Engineer: Which surface does this nanobody cover on its target, a YqcC-like domain-containing protein from Gammaproteobacteria?

The target is: MSHNLHIALAEILMDVEKELRELRLWECDALPEAALLSQQPFAIDTMSFPQWLQFIFLPRMYTLVEQQLPLPGNCGIAPMAEQYFAPLSLNTSPLIDHLQQIDRLLTRS

The starting binder is: QLQLVESGGGLVQAGGSMRLSCAASRNIYDYFFGWHRQAPGKQRELVAKIFTDLEYYADSVKGRFTISRDNTKNTVYLQMNSLKVEDTAVYYCAASDFLTAETYWGQGTQVTVSS

Modelled complex:
């Protein structure tokens, strides 16, 4: 059961990274020095949502999957993505679909 | 509920070294960890923070303090070198969930640096 979830999650995480690169949202080389000072969910006061995905979320999730460690529960990433991308003129439907799949996998399992 | 217990504080002469430990009640992979300190009559301030390989240090401690973690022992450390009287404070360990930002605090450990 947990092996199937880790495998499914690994595939979706790679799809998220692929979409970020295709949308040109994976172009930051490093976080600002103060980025870790945030006390807000998704670090919304110190970095952009794509930066949070690139530098915080994906690296941690890859580690959890690769080492078969316990996965977080009650994941609600897709609503934040919908809010962030709503005013932008990018085709983010595939990216948001992937994040919705992650939310479903982590919340229901 | 994540519980944090600090240890390692005490009295040390200026110029000396001390290592603080923060033991967590469960594995620590999902958390940002920080050390904060509060001197008498002062506001609590962030000293250092760590998540994965990302580290932050306050300017007042850069080059003297090092934060580290041992995931197998569920423990975070603060190595304090070249201590100054100004470093005297109660030091608190804090952990923040990387998804929700929910924060847990330890009870604190006193560090006193004498001249």
């Amino acid at each position: 059961m947990s092996h199937n979830l880790h495998i499914a999650l690994a595939e979706i995480l790679m799809d998220v990274e692929k979409e970020l690169r295709e949308l040109r949202l994976w172009e930051c080389d490093a976080l600002p020095e103060a980025a870790l000072l945030s006390q807000q969910p998704f670090a919304i006061d110190t970095m952009s949502f794509p930066q949070w995905l690139q530098f915080i979320f994906l690296p941690r999730m890859y580690t959890l999957v690769e080492q078969q460690l316990p996965l977080p529960g009650n994941c609600g990433i897709a609503p934040m993505a919908e809010q962030y991308f709503a005013p932008l003129s990018l085709n983010t439907s595939p990216l948001i679909d992937h994040l919705q799949q992650i939310d479903r996998l982590l919340t229901r399992s | 509920q994540l519980q944090l217990v600090e240890s390692g504080g005490g009295l040390v002469q200026a110029g000396g070294s001390m290592r603080l430990s923060c033991a967590a009640s469960r594995n620590i992979y999902d958390y940002f960890f920080g050390w904060h300190r509060q001197a008498p009559g002062k506001q609590r301030e962030l000293v250092a923070k760590i998540f994965t390989d990302l580290e932050y240090y306050a300017d007042s401690v850069k080059g003297r303090f090092t934060i580290s973690r041992d995931n197998t022992k569920n423990t975070v450390y603060l190595q304090m070198n070249s201590l100054k009287v100004e470093d005297t404070a109660v030091y608190y360990c804090a952990a923040s969930d990387f998804l929700t930002a929910e924060t847990y605090w330890g009870q604190g450990t006193q560090v006193t640096v004498s001249s």

Analyst: It covers a largely hydrophobic patch of helices and loops, including target Leu36, Ile56 and Phe57, alongside the charged Glu33 and Arg60. Structures and binding changes here are all computed, not measured. Numbering is sequential along each chain, without an antibody scheme.

Engineer: Is binding impaired by the binder mutations Y56M and F98Y together?

Analyst: Yes, predicted binding is impaired. Binder Tyr56 in CDR2 lies against target Glu33, Leu36 and Leu37, and binder Phe98 in CDR3 against target Ile56, Phe57 and Arg60. The variant cannot be placed reliably, and neither mutation can be blamed alone. The start remains the working design.

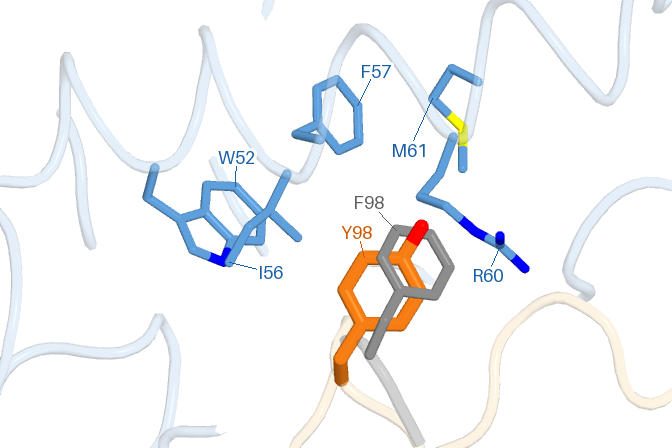
F98Y is shown near target Ile56, Phe57 and Arg60, with the old side chain gray, the new one orange and target residues blue. Dashes in these pictures mark polar contacts in a single prediction; only those that persist from model to model count as bonds in the text.

Engineer: Is binding better after E55I, or not?

Analyst: Better, the prediction says, and the working design takes it. Binder Glu55 in CDR2 only grazes target Leu36, and isoleucine grazes Leu36 and Glu33. Elsewhere, binder Phe98 gains contact with target Pro72. Removing a negative charge near target Glu33 may ease repulsion.

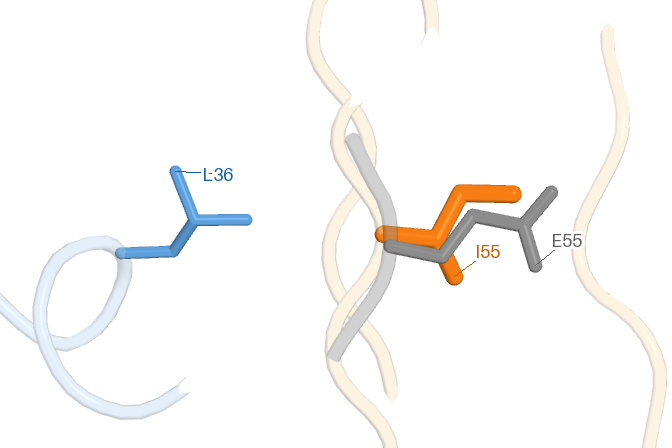
E55I is shown beside target Leu36.

Engineer: Consider S96H. Does it raise, lower, or preserve binding?

Analyst: It lowers predicted binding sharply. Binder Ser96 in CDR3 just brushes target Gln39, while the histidine variant has no dependable placement. A ring may be too bulky where a small serine fits.

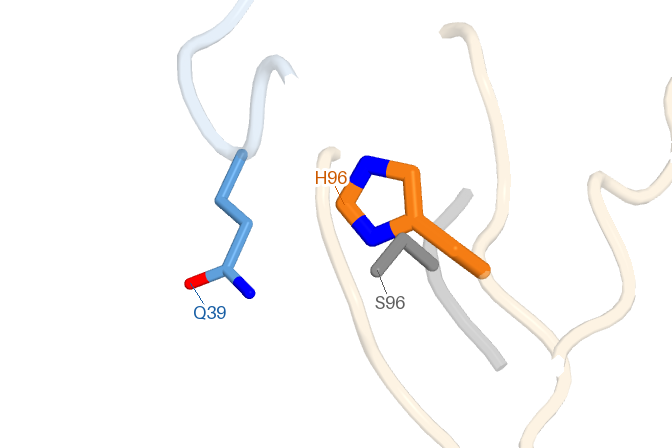
S96H is shown beside target Gln39.

Engineer: How would T103E change the binder's engagement with the target?

Analyst: It leaves modelled engagement about the same, and this step is not kept. Threonine and glutamate both scarcely reach target Gln39, so this CDR3 position seems peripheral enough to accept a charge.

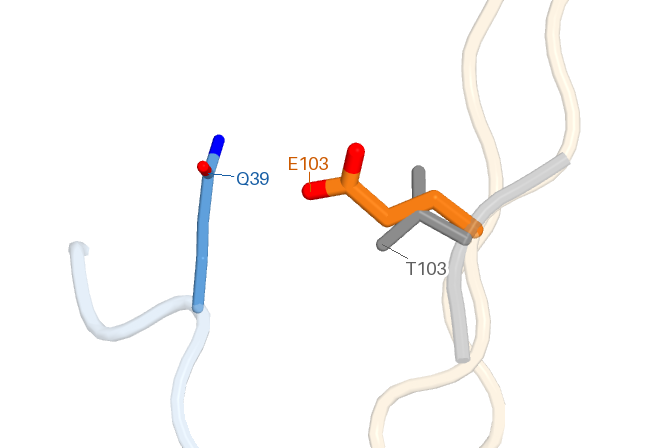
T103E is shown beside target Gln39.

Engineer: In short, what is the expected effect of Y29L on binding?

Analyst: Essentially none is expected, so Tyr29 stays in the binder's CDR1. Both residues rest against target Arg60, Leu64 and Leu69 and make a backbone hydrogen bond to Arg60. Leucine apparently supplies similar nonpolar contact, and the backbone bond needs no ring.

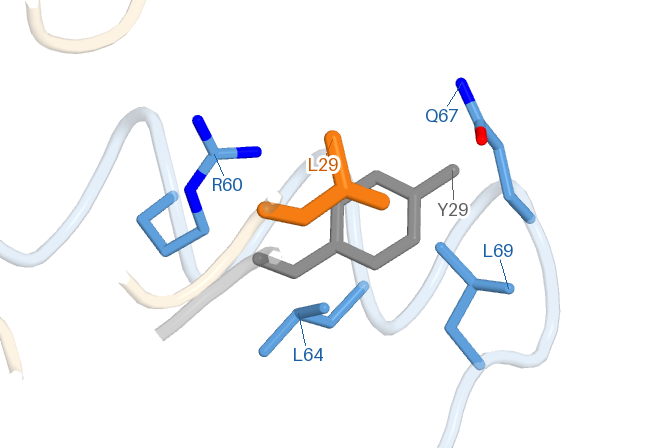
Y29L is shown with target Arg60, Leu64 and Leu69.

Engineer: Label the Y56G variant as gain, loss, or neutral for binding.

Analyst: A predicted gain, carried forward. Binder Tyr56 presses on target Glu33, Leu36 and Leu37, which glycine hardly reaches. However, binder Asp30 gains a salt bridge to target Arg60, binder Leu46 meets target Gln39, and binder Tyr57 makes a backbone hydrogen bond to target Glu33.

Binder Arg69 also stops sitting close to the like-charged target Arg60. In exchange, binder Tyr29 loses target Leu69, and binder Lys49 loses its hydrogen bond to the backbone of target Leu36. Glycine's small size or flexibility may let the nanobody settle differently.

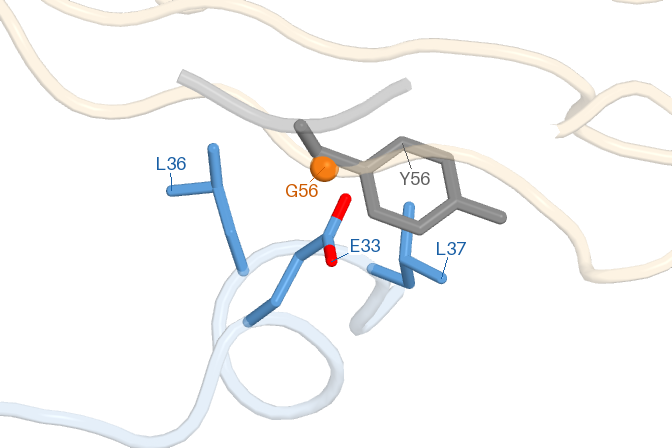
Y56G is shown with target Glu33, Leu36 and Leu37.

Engineer: Is binding impaired by L99F with T103E?

Analyst: Not at all; it is predicted to improve, and both join the working design. Binder Leu99 in CDR3 contacts target Phe57, Pro72 and Cys75. Phenylalanine gives up Phe57, adds target Met61, Leu64 and Leu106, and forms a backbone-to-backbone hydrogen bond with target Gly76. Binder Glu103 skims target Gln39, where threonine by now has no stable contact.

Binder Phe98 gains target Ile56, while binder Lys49 loses contact with target Leu36 and binder Tyr57 loses its bond to target Glu33. The larger ring plausibly fills a hydrophobic hollow. T103E alone being neutral earlier supports that reading, though L99F is never isolated.

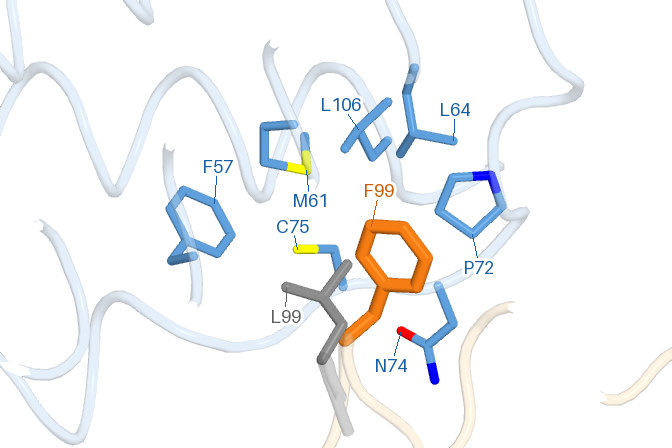
L99F is shown among target Met61, Leu64, Pro72, Cys75 and Leu106.

Engineer: Is binding better after T100L, or not?

Analyst: Not better. It is predicted to be far worse. Binder Thr100 in CDR3 sits against target Asn74, and with leucine no trustworthy arrangement emerges. A small polar side chain may suit that loop better than a larger, oily one.

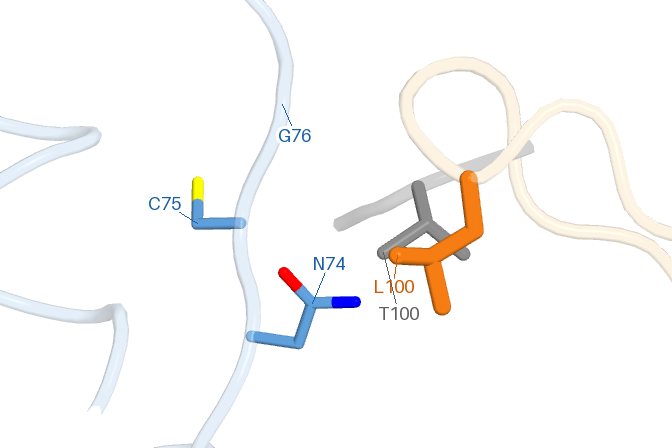
T100L is overlaid on the earlier design's pose, near target Asn74, Cys75 and Gly76.

Engineer: Consider G56D with F98I. Do they raise, lower, or preserve binding?

Analyst: They greatly lower computed binding. Binder Gly56 lies at the fringe of target Glu33, Leu36 and Leu37, while binder Phe98 covers target Ile56, Phe57, Arg60 and Met61. The new contacts are uncertain. Aspartate could repel target Glu33 and isoleucine could cover less surface, but this step cannot separate them.

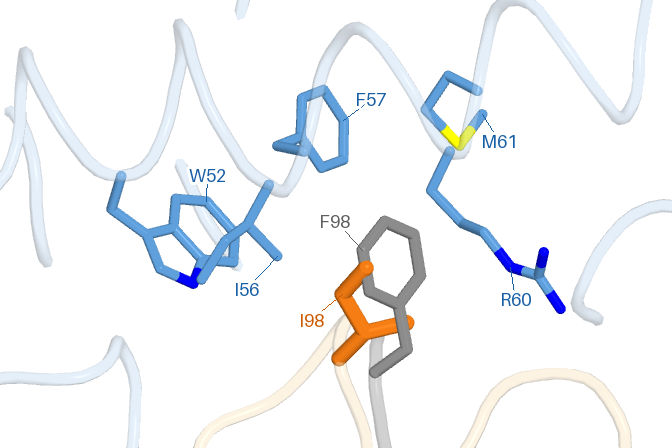
F98I is shown with target Ile56, Phe57, Arg60 and Met61.

Engineer: How would I55P change engagement?

Analyst: It weakens predicted engagement severely. Proline, like isoleucine, only brushes target Glu33 and Leu36. Binder Phe51 trades target Arg60 for Leu36, binder Phe99 loses target Leu64, and binder Tyr29 gains a backbone hydrogen bond to target Arg60. Being uncharged is evidently not enough here, perhaps because proline's constrained backbone distorts CDR2.

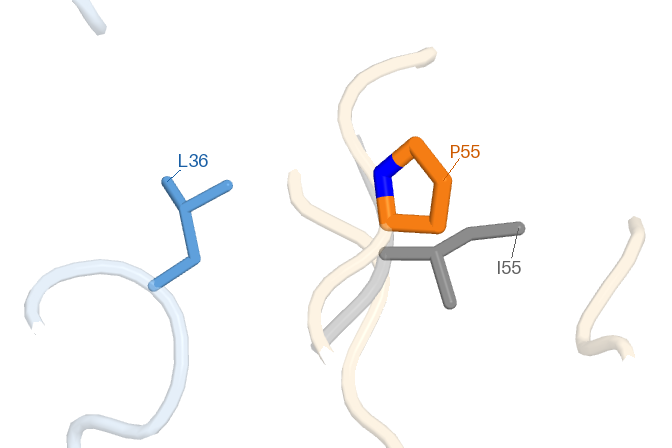
I55P is shown beside target Leu36.

Engineer: For my report, what is the expected effect of F51R?

Analyst: It is expected to diminish binding greatly. Binder Phe51 in CDR2 leans on target Ile56 and Arg60, and the arginine variant finds no convincing fit. It probably sacrifices hydrophobic packing while bringing positive charges together.

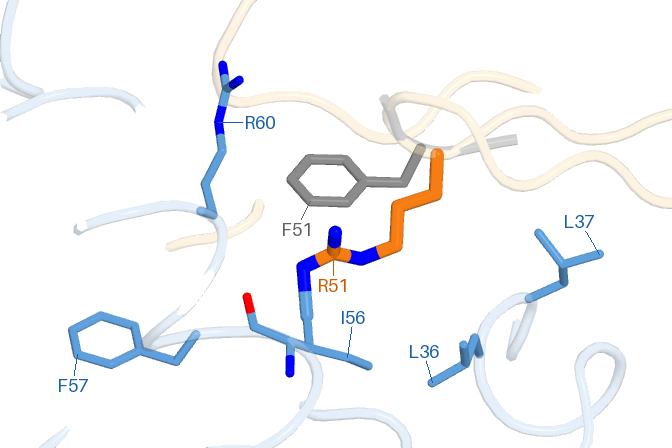
F51R is shown with target Leu36, Ile56 and Arg60.

Engineer: Label D30L as gain, loss, or neutral.

Analyst: A large predicted loss. Binder Asp30 in CDR1 forms the salt bridge with target Arg60. The variant's position is unresolved, but leucine cannot pair with a charge, which likely contributes.

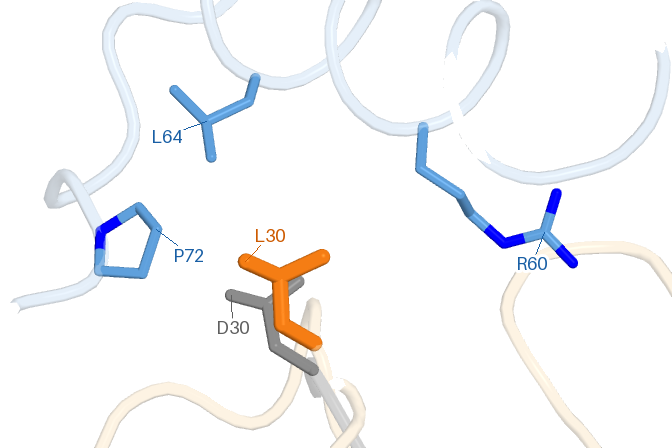
D30L is shown with target Arg60, Leu64 and Pro72.

Engineer: Is binding impaired by T52S?

Analyst: Yes, impaired in the prediction. Binder Thr52 in CDR2 lightly touches target Arg60, whereas serine has no consistent contact. Binder Tyr29 regains target Leu69. These small shifts do not explain the decline.

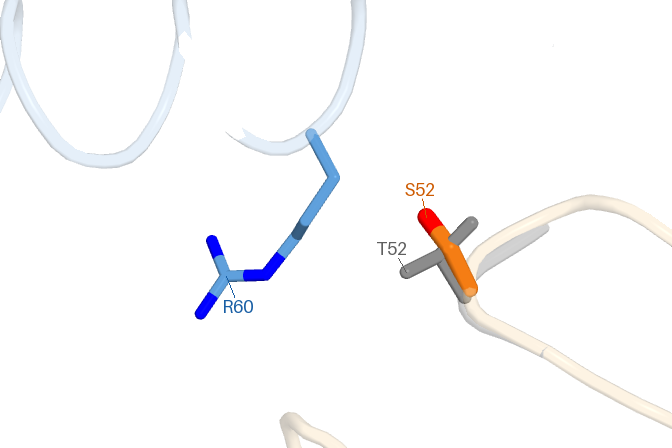
T52S is shown beside target Arg60.

Engineer: Is binding better after G56I, or not?

Analyst: No, it is modelled as much worse. Glycine's faint contact with target Glu33, Leu36 and Leu37 gives way to an uncertain complex. Since glycine also beats tyrosine, this binder position may favor minimal bulk or a flexible backbone, and branched isoleucine offers neither.

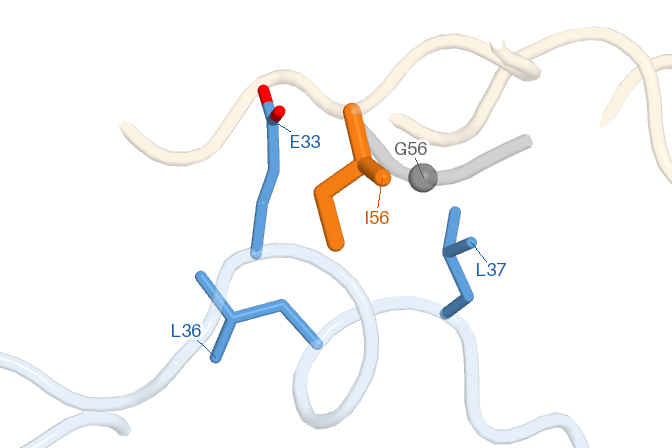
G56I is shown with target Glu33, Leu36 and Leu37.

Engineer: Consider T100Y. Does it raise, lower, or preserve binding?

Analyst: It lowers predicted binding steeply. Binder Thr100 contacts target Asn74, but the tyrosine variant cannot be positioned with confidence. Together with the leucine result, this suggests limited room, even for a side chain that keeps a hydroxyl.

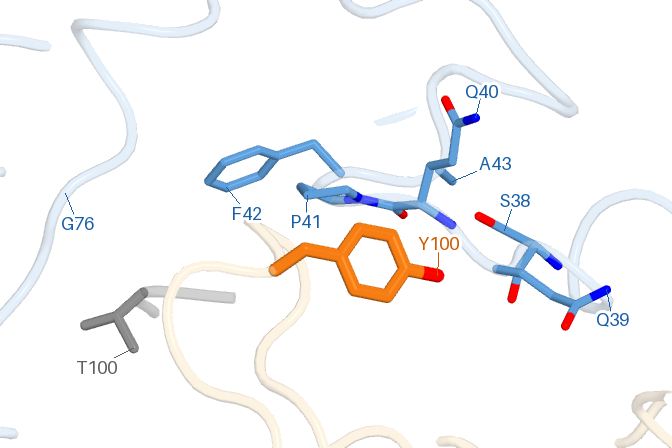
T100Y is overlaid on the earlier design's pose, near target Gln39, Pro41, Phe42 and Gly76.

Engineer: How would D30Y change engagement?

Analyst: It greatly weakens modelled engagement. Tyrosine replaces the salt bridge to target Arg60 with packing on target Leu64 and a hydrogen bond to the backbone of target Pro70. Binder Asp53 takes over the bridge, but binder Phe51 and Phe98 lose target Ile56, and binder Phe99 loses target Leu64. The new contacts seem a poor exchange for the original charge pair and central packing.

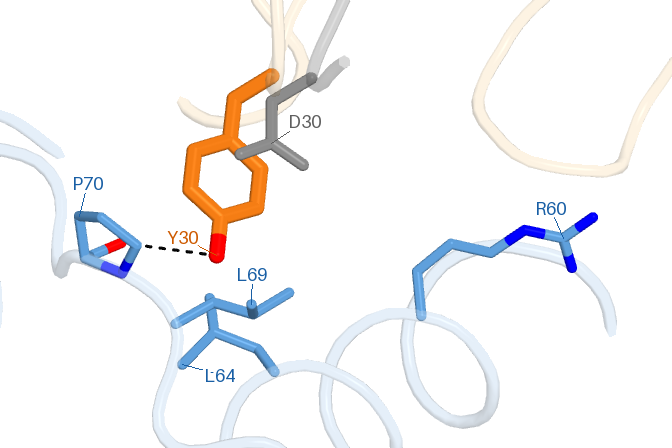
D30Y is shown with target Arg60, Leu64 and Pro70.

Engineer: Briefly, what is the expected effect of F32V with G56R?

Analyst: Binding is expected to fall a long way. Binder Phe32 in CDR1 rests on target Ile56, and binder Gly56 grazes target Glu33, Leu36 and Leu37. No reliable complex results. Valine may leave a gap and arginine may crowd its neighbors, but their shares are unknown.

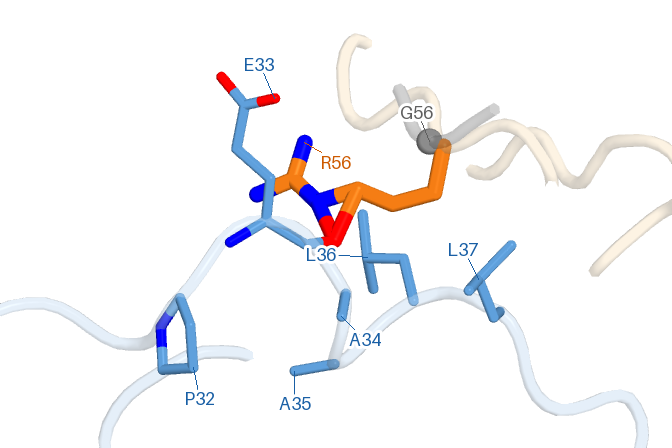
G56R is shown with target Glu33, Leu36 and Leu37.

Engineer: Label D30E with G56I as gain, loss, or neutral.

Analyst: A heavy predicted loss, with no well-defined binding mode. Glutamate keeps the charge that pairs with target Arg60 but lengthens the side chain, while isoleucine adds bulk near target Leu36. G56I is very damaging alone, so this says little about glutamate.

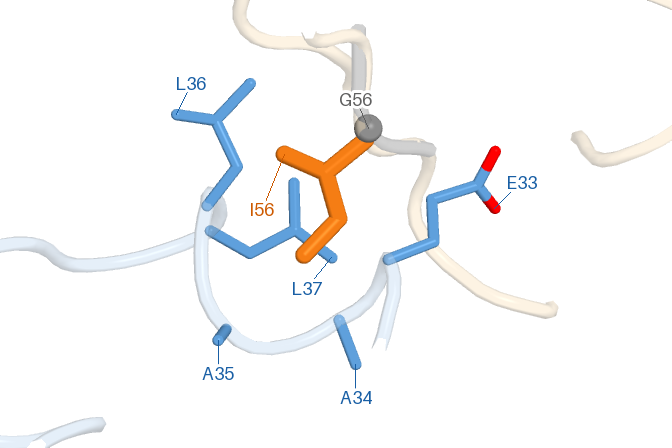
G56I is overlaid on the earlier design's pose, near target Glu33, Leu36 and Leu37.

Engineer: Is binding impaired by Y29D?

Analyst: No, predicted binding is enhanced, and the mutation is kept. In the working design, Tyr29 now only skims target Arg60, as does aspartate, so direct contacts do not explain the gain. Longer-range attraction to that arginine is plausible, and fits uncharged leucine making no difference earlier.

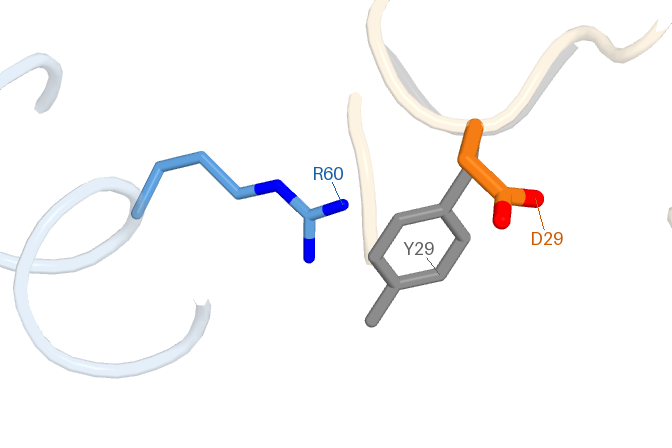
Y29D is shown beside target Arg60.

Engineer: Which design is best overall?

Analyst: The one carrying Y29D, E55I, Y56G, L99F and T103E. Its predicted binding is far better than the start's, and its interface is modelled with confidence.

Its sequence is: QLQLVESGGGLVQAGGSMRLSCAASRNIDDYFFGWHRQAPGKQRELVAKIFTDLIGYADSVKGRFTISRDNTKNTVYLQMNSLKVEDTAVYYCAASDFFTAEEYWGQGTQVTVSS

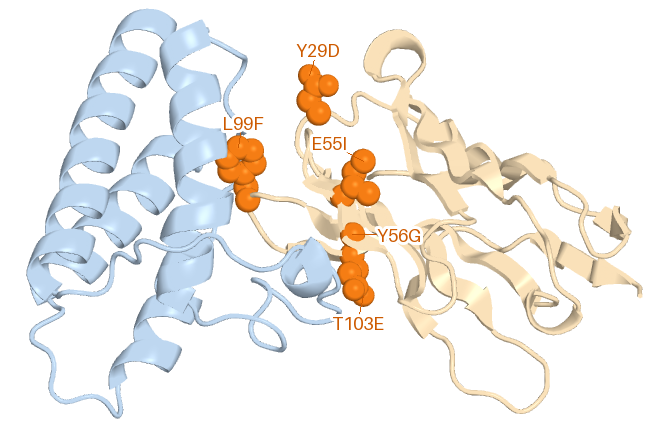
The whole complex is shown with the target pale blue, the binder pale orange and side chains that differ from the start as orange spheres.

Engineer: What does this target want from a binder?

Analyst: The predictions favor an aromatic center. Binder Phe32, Phe51 and Phe98 gather around target Ile56, while binder Phe99 reaches target Met61, Leu64, Pro72, Cys75 and Leu106. They also favor negative charge near target Arg60, with binder Asp30 making the salt bridge and Asp29 beside it.

Around that center, the binder does best with isoleucine at 55, glycine at 56, serine at 96 and threonine at 52 and 100, although most of these make little direct contact. The predictions argue against bulk at binder positions 56, 96 and 100, proline at 55, arginine at 51, and trading Asp30 for an uncharged side chain.